Client: The target is the head-tail joining protein from Halomonas, or possibly one domain of it: MSFSDLSDRLDEAVMEHLADTQSGTYTPATGDPVTLPVIVERDVERTVGGYQGTVVERRTELSVLLADLPDAKRGETITVGSDTWVLETPLANDGRWITWKVKPERP
The starting binder is an antibody Fv: VH: EVQLQQSGAELVRPGASVKLSCKASGYTFTDYFMHWVKQTPVHGLEWIGAIDPYDGEVVYNQKFKGKATLTADISSTTAYMELRSLTSEDSAVYFCISYNILHQDDYWGQGTTLTVSS VL: DIVMTQSPSSLAVSAGEKVTLSCKSSQSFSDSSRLKSLLAWYQQKPGLSPTLLIYWVSTRASGVPDRFTGSGSGTDFTLTITSVQAEDLAVYYCKQGDLPWTFGGGTKLEIK
Where do they meet?

Consultant: Heavy-chain CDRs cover target Asp71, Lys73, Arg74 and Thr89 through Asn93, while light-chain CDRs gather around target Asp94. Numbering is sequential along each chain. All structures and outcomes here are computed, not measured.

Client: If the parent sequence acquires heavy-chain Asp52→Pro + light-chain Ser33→Glu + Leu35→Pro, which way does binding move?

Consultant: Sharply downward, most likely, with no reliable placement. Proline cannot reproduce Asp52's salt bridge to target Arg74, and may distort the loop where Leu35 meets target Asp94. Ser33 has no steady partner to lose.

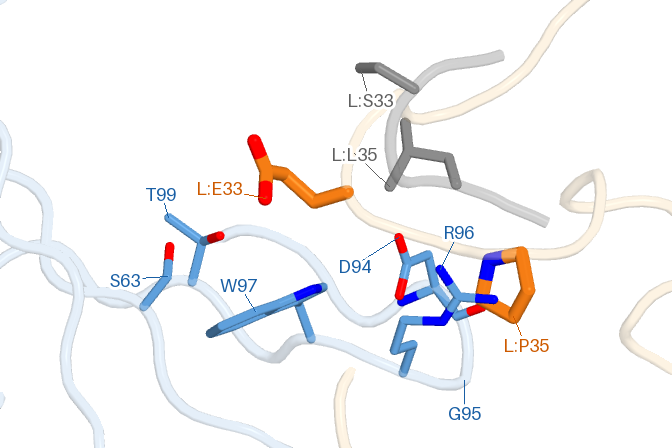
Light-chain Leu35→Pro + Ser33→Glu, overlaid on the parent's pose near target Asp94 and Trp97, with old side chains gray, new ones orange and target residues blue. In every panel, a dashed line is a polar contact in that particular model; the text goes by what most predictions agree on, which may be fewer bonds.

Client: Will heavy-chain Phe33→Tyr + Ile101→Gly + light-chain Ser33→Lys let the binder engage more strongly?

Consultant: No, far less strongly, by prediction. Ile101 in CDR-H3 lies against target Pro90, Leu91 and Ala92, and its backbone hydrogen-bonds to Asn93. Glycine removes that hydrophobic side chain, a plausible cause, though the mutant's pose is uncertain.

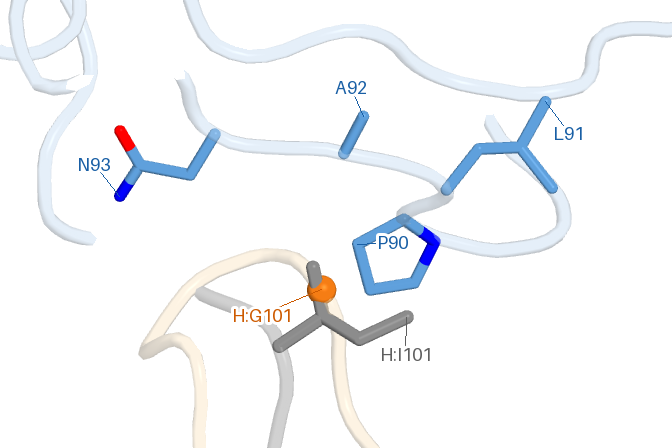
Heavy-chain Ile101→Gly beside target Pro90 through Asn93.

Client: Would you expect heavy-chain Phe33→Tyr + Tyr54→Phe to destabilise the complex?

Consultant: Yes, probably severely. The ring resting on target Thr89 gains a hydroxyl, and the ring against target Arg74 loses one. Without a dependable pose, neither swap can be singled out.

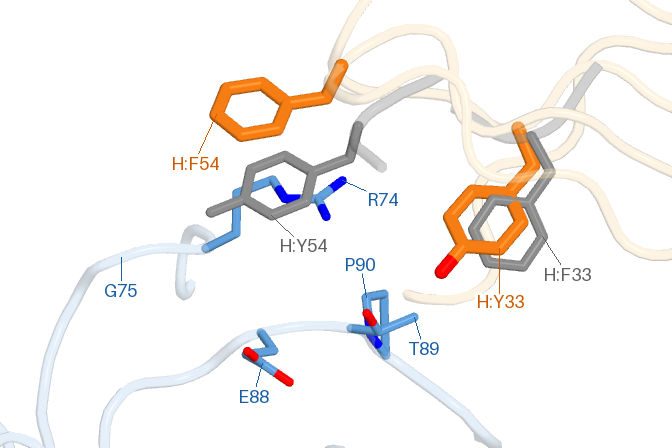
Heavy-chain Phe33→Tyr + Tyr54→Phe near target Arg74 and Thr89.

Client: Where does heavy-chain Thr30→Ala + Phe33→Met + light-chain Leu35→Tyr take binding?

Consultant: Probably nowhere; it stays about flat. The binder shifts, position 30 loses its backbone hydrogen bond to target Arg74, and Met33 finds no steady contact. Tyr35 extends from target Asp94 to Gly95 and Arg96 and adds a backbone hydrogen bond to Asp94, perhaps compensating. The parent sequence stays.

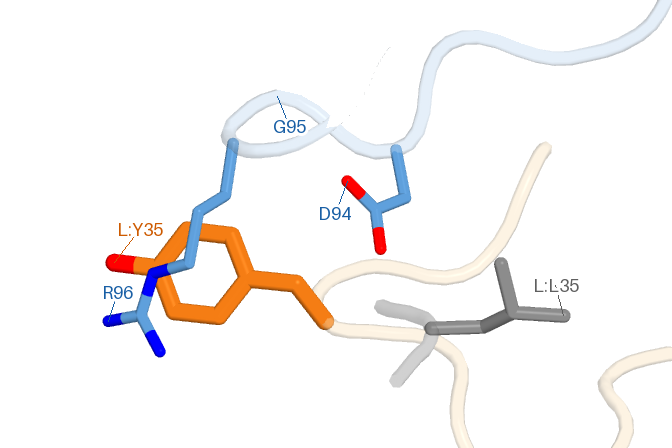
Light-chain Leu35→Tyr beside target Asp94, Gly95 and Arg96.

Client: Will light-chain Ser33→Thr + Leu35→Val make it engage more strongly?

Consultant: No, the prediction is weaker binding. Thr33 gains a hydrogen bond to target Arg46, but the shorter Val35 loses target Asp94, and heavy-chain Ile101 slips off target Leu91. The lost packing seems to outweigh the new bond.

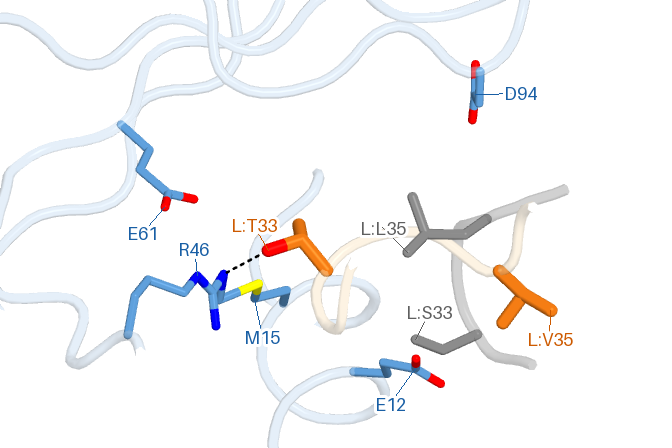
Light-chain Leu35→Val + Ser33→Thr with target Arg46 and Asp94.

Client: Should heavy-chain Phe33→Leu + Asp52→Glu + light-chain Arg34→Lys destabilise the complex?

Consultant: Yes, it likely does, and the placement becomes doubtful. Charges are conserved, but shapes change: glutamate may be too long for the bridge to target Arg74, and lysine lacks the flat guanidinium of Arg34, which lies against target His17 and Trp97.

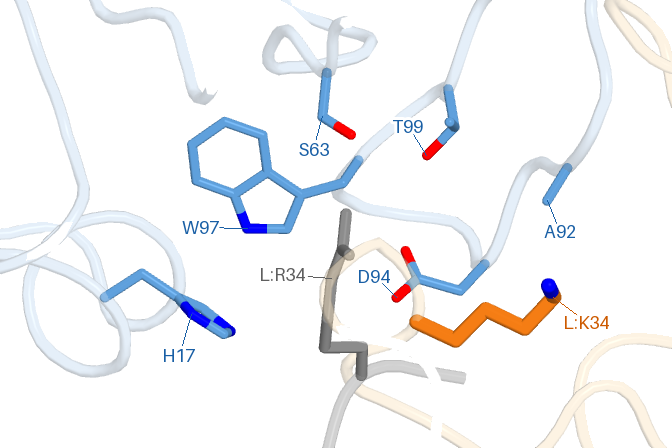
Light-chain Arg34→Lys near target His17 and Trp97.

Client: Suppose the parent sequence takes heavy-chain Asp52→Glu + Ile101→Leu. Which direction then?

Consultant: Downward, most likely. No trustworthy pose emerges. Glutamate again lengthens the partner of target Arg74, while leucine moves the branch point of the side chain covering target Pro90 through Ala92. Either could spoil a close fit.

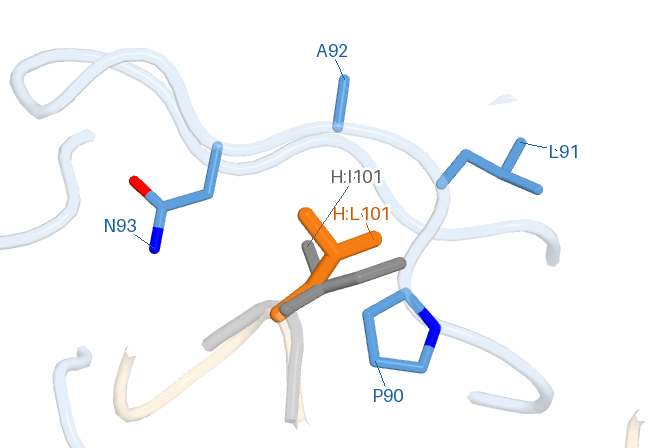
Heavy-chain Ile101→Leu by target Pro90, Leu91 and Ala92.

Client: Will heavy-chain Asp31→Asn + Phe33→Thr + Ile101→Val tighten engagement?

Consultant: No, it is predicted to loosen. Neutral Asn31 gives up the salt bridge to target Lys73, and Thr33 leaves target Thr89. The smaller Val101 retains target Pro90 and Ala92 but loses Leu91 and the Asn93 bond. New hydrogen bonds from heavy-chain Tyr60, Gln62 and Gln104 to target Gly49, Thr54 and Asn93, respectively, apparently fall short of compensating.

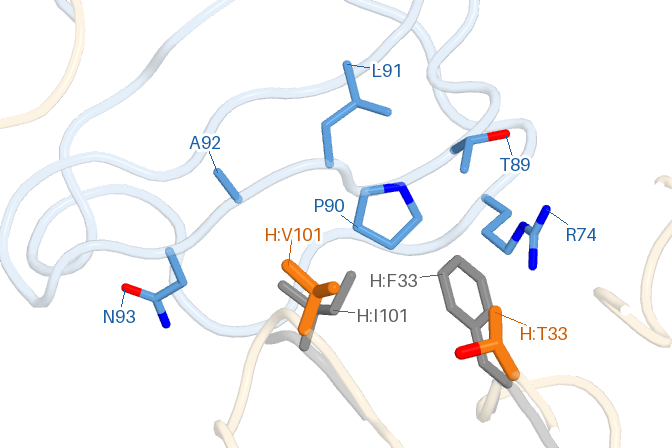
Heavy-chain Ile101→Val + Phe33→Thr beside target Thr89 through Asn93.

Client: Do you expect heavy-chain Asp52→Gly + Ile101→Leu + light-chain Leu35→Phe to destabilise the complex?

Consultant: Yes, greatly, in the prediction. Glycine removes the charge facing target Arg74, while the side chains meeting target Pro90 and Asp94 change shape. The pose is too uncertain to apportion blame.

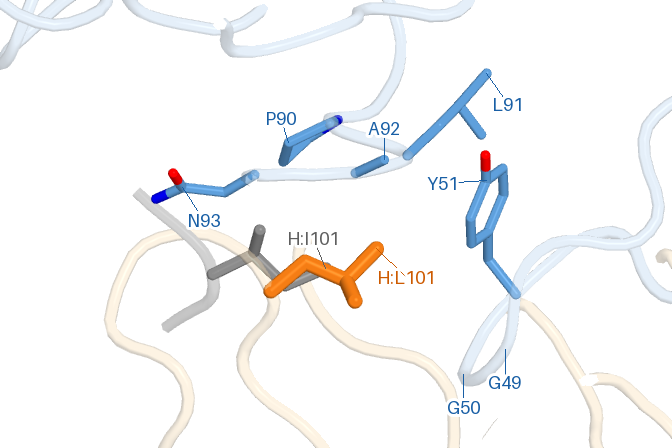
Heavy-chain Ile101→Leu with target Gly49 through Tyr51 and Pro90 through Asn93.

Client: How would binding move with heavy-chain Asp31→Ser + Tyr54→Phe + Val59→Lys?

Consultant: Probably downward, with no settled pose. Serine cannot form a salt bridge with target Lys73, position 54 loses its hydroxyl beside target Arg74, and a long, charged lysine replaces a valine grazing target Gly49. Any could contribute.

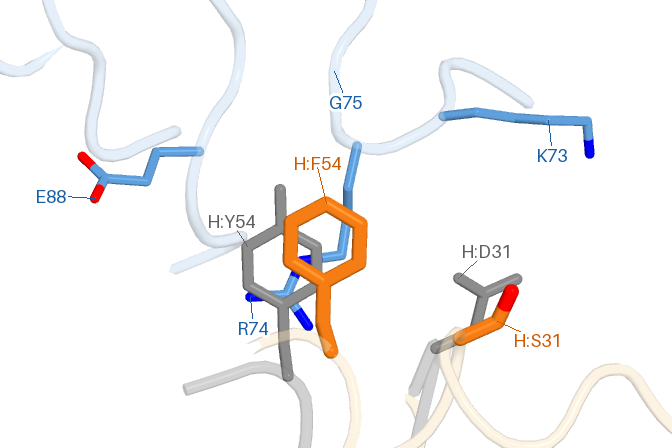
Heavy-chain Tyr54→Phe + Asp31→Ser near target Lys73 and Arg74.

Client: Will heavy-chain Glu57→Asp + Val58→Thr + Leu102→Gln let it engage more strongly?

Consultant: Yes, more strongly, by prediction, and this mutant becomes the parent sequence. Gln102 keeps leucine's contacts with target Ile98, Trp100 and Asn93, trades Pro90 for Asp71, and hydrogen-bonds to the Ala72 backbone. Its amide seems to suit this partly polar pocket. Light-chain Arg34 also gains a hydrogen bond to target Thr99. Positions 57 and 58 have no steady contacts before or after, although indirect help remains possible.

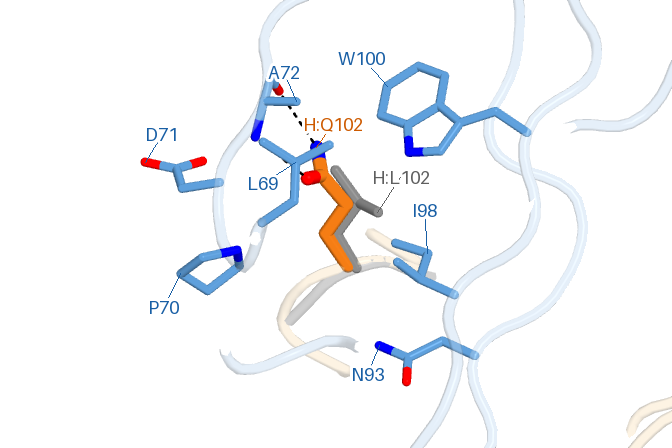
Heavy-chain Leu102→Gln among target Asp71, Ala72, Ile98 and Trp100.

Client: Would heavy-chain Asp31→Lys + light-chain Leu38→Met destabilise this complex?

Consultant: Yes, most likely by a lot, leaving the placement unresolved. Asp31 now only brushes target Lys73, but lysine would bring like charges together. Flexible methionine may also sit less well than Leu38 against target Asp94.

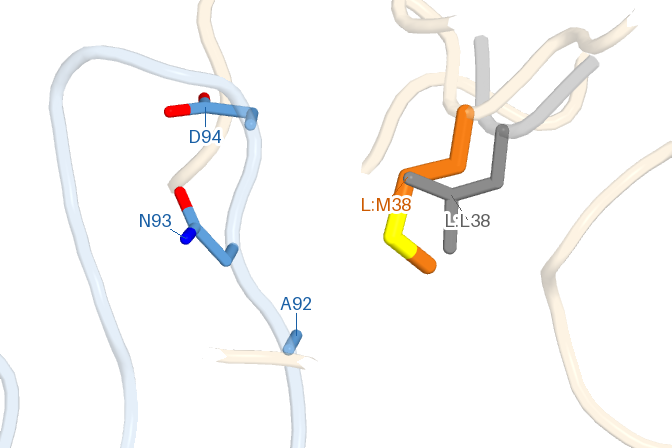
Light-chain Leu38→Met beside target Ala92, Asn93 and Asp94.

Client: If the parent sequence acquires heavy-chain Asp52→Gly + Ile101→Glu, where does binding go?

Consultant: Far downward, most likely. There is no credible pose to inspect, but the bridge to target Arg74 cannot survive, and burying a carboxylate against nonpolar target Pro90, Leu91 and Ala92 should be costly.

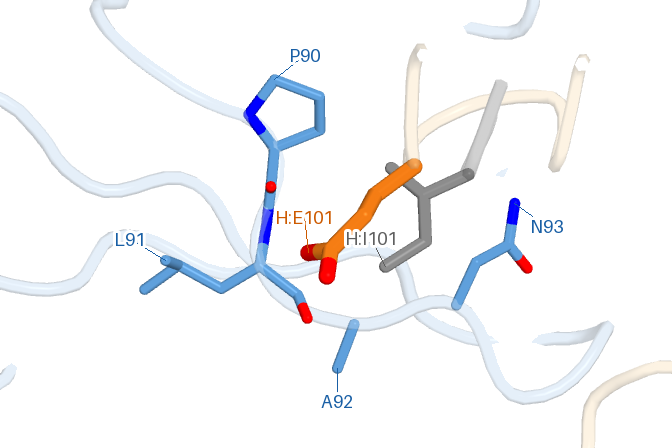
Heavy-chain Ile101→Glu near target Pro90, Leu91 and Ala92.

Client: Will heavy-chain Thr30→Tyr + Asp52→Tyr + light-chain Arg34→Phe strengthen engagement?

Consultant: No, expect much weaker binding and an uncertain pose. Two bulky rings may crowd target Arg74, and neither supplies a negative charge. Phenylalanine's ring also cannot make Arg34's hydrogen bond to target Thr99.

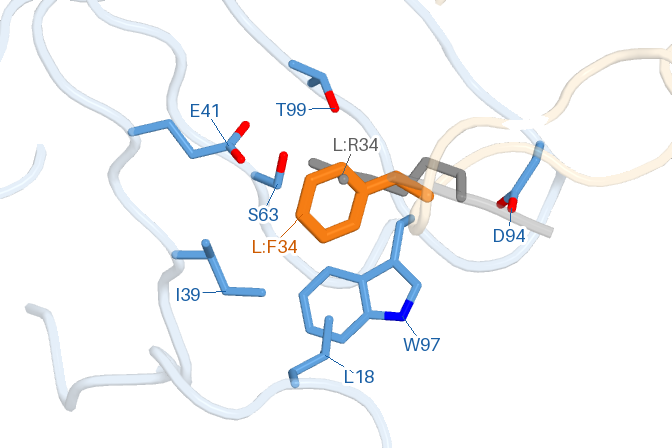
Light-chain Arg34→Phe near target Asp94, Trp97 and Thr99.

Client: Would you expect heavy-chain Phe33→Met + Asp52→Arg + light-chain Leu38→Ile to destabilise the complex?

Consultant: Yes, probably heavily. Arg52 would face target Arg74, turning attraction into repulsion. The other swaps alter packing against target Thr89, Pro90 and Asp94, but with the placement unreliable, their share is unknown.

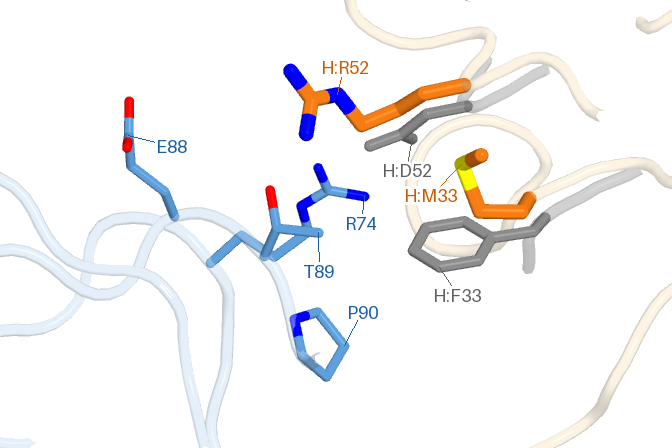
Heavy-chain Asp52→Arg + Phe33→Met, overlaid on the parent's pose near target Arg74 and Thr89.

Client: Which direction does binding move with heavy-chain Phe33→Leu + light-chain Pro100→Gln?

Consultant: Far upward, most likely, so both swaps carry forward. Leu33 gives up phenylalanine's contacts with target Thr89 and Pro90, and Gln100 in CDR-L3 only skims target Thr47 through Gly49, where proline had no steady contact. However, the whole binder shifts. Light-chain Arg34 loses target Thr99, while heavy-chain Tyr60 makes a backbone-to-backbone hydrogen bond with target Gly49 and rests on Gly50, and heavy-chain Gln62 meets target Gly49. That repositioning may explain the gain, though neither swap is isolated.

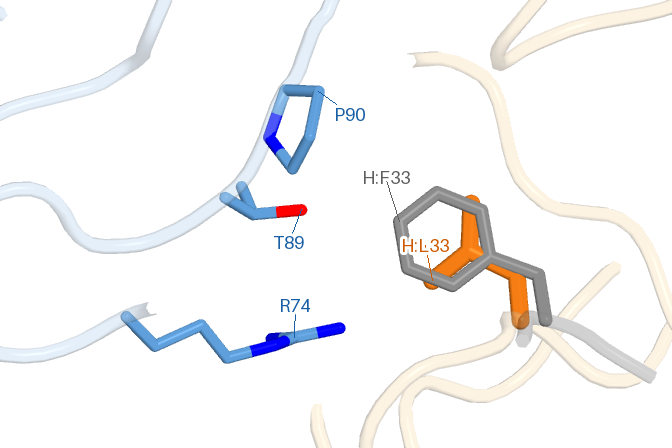
Heavy-chain Phe33→Leu near target Arg74, Thr89 and Pro90.

Client: Which design comes out best overall?

Consultant: This one, confidently placed and predicted to bind far better than the start. It carries heavy-chain Phe33→Leu + Glu57→Asp + Val58→Thr + Leu102→Gln + light-chain Pro100→Gln.
Its sequence: VH: EVQLQQSGAELVRPGASVKLSCKASGYTFTDYLMHWVKQTPVHGLEWIGAIDPYDGDTVYNQKFKGKATLTADISSTTAYMELRSLTSEDSAVYFCISYNIQHQDDYWGQGTTLTVSS VL: DIVMTQSPSSLAVSAGEKVTLSCKSSQSFSDSSRLKSLLAWYQQKPGLSPTLLIYWVSTRASGVPDRFTGSGSGTDFTLTITSVQAEDLAVYYCKQGDLQWTFGGGTKLEIK

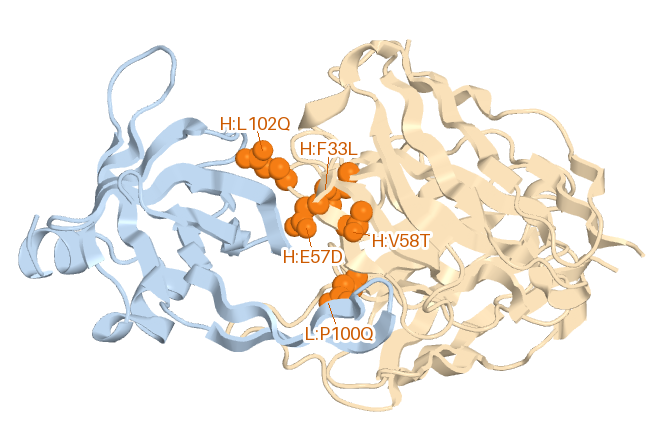
The final complex, with the target pale blue, the binder pale orange and side chains differing from the start as orange spheres.

Client: So what does this target want from a binder?

Consultant: The predictions favor a short acid at heavy-chain 52, bridging to target Arg74 with heavy-chain Tyr54 alongside. In CDR-H3, they favor hydrophobic Ile101 over target Pro90 through Ala92, Gln102 for packing plus a hydrogen bond to target Ala72, and His103 bonding to target Asp71.

On the light chain, the best model has Leu35, Leu38 and Trp56 supplying nonpolar bulk around target Asp94, and positively charged Arg34 pairing with target Glu41. Heavy-chain framework residues Tyr60, Gln62, Lys65 and Gly66 add packing and backbone-directed hydrogen bonds along target Gly49 through Thr54. The ring at heavy-chain 33 appears dispensable in this pose.

The predictions argue against replacing heavy-chain Asp52 or Ile101, even conservatively, and against positive charges facing target Lys73 or Arg74. Those swaps always come with others, so each warning is an inference.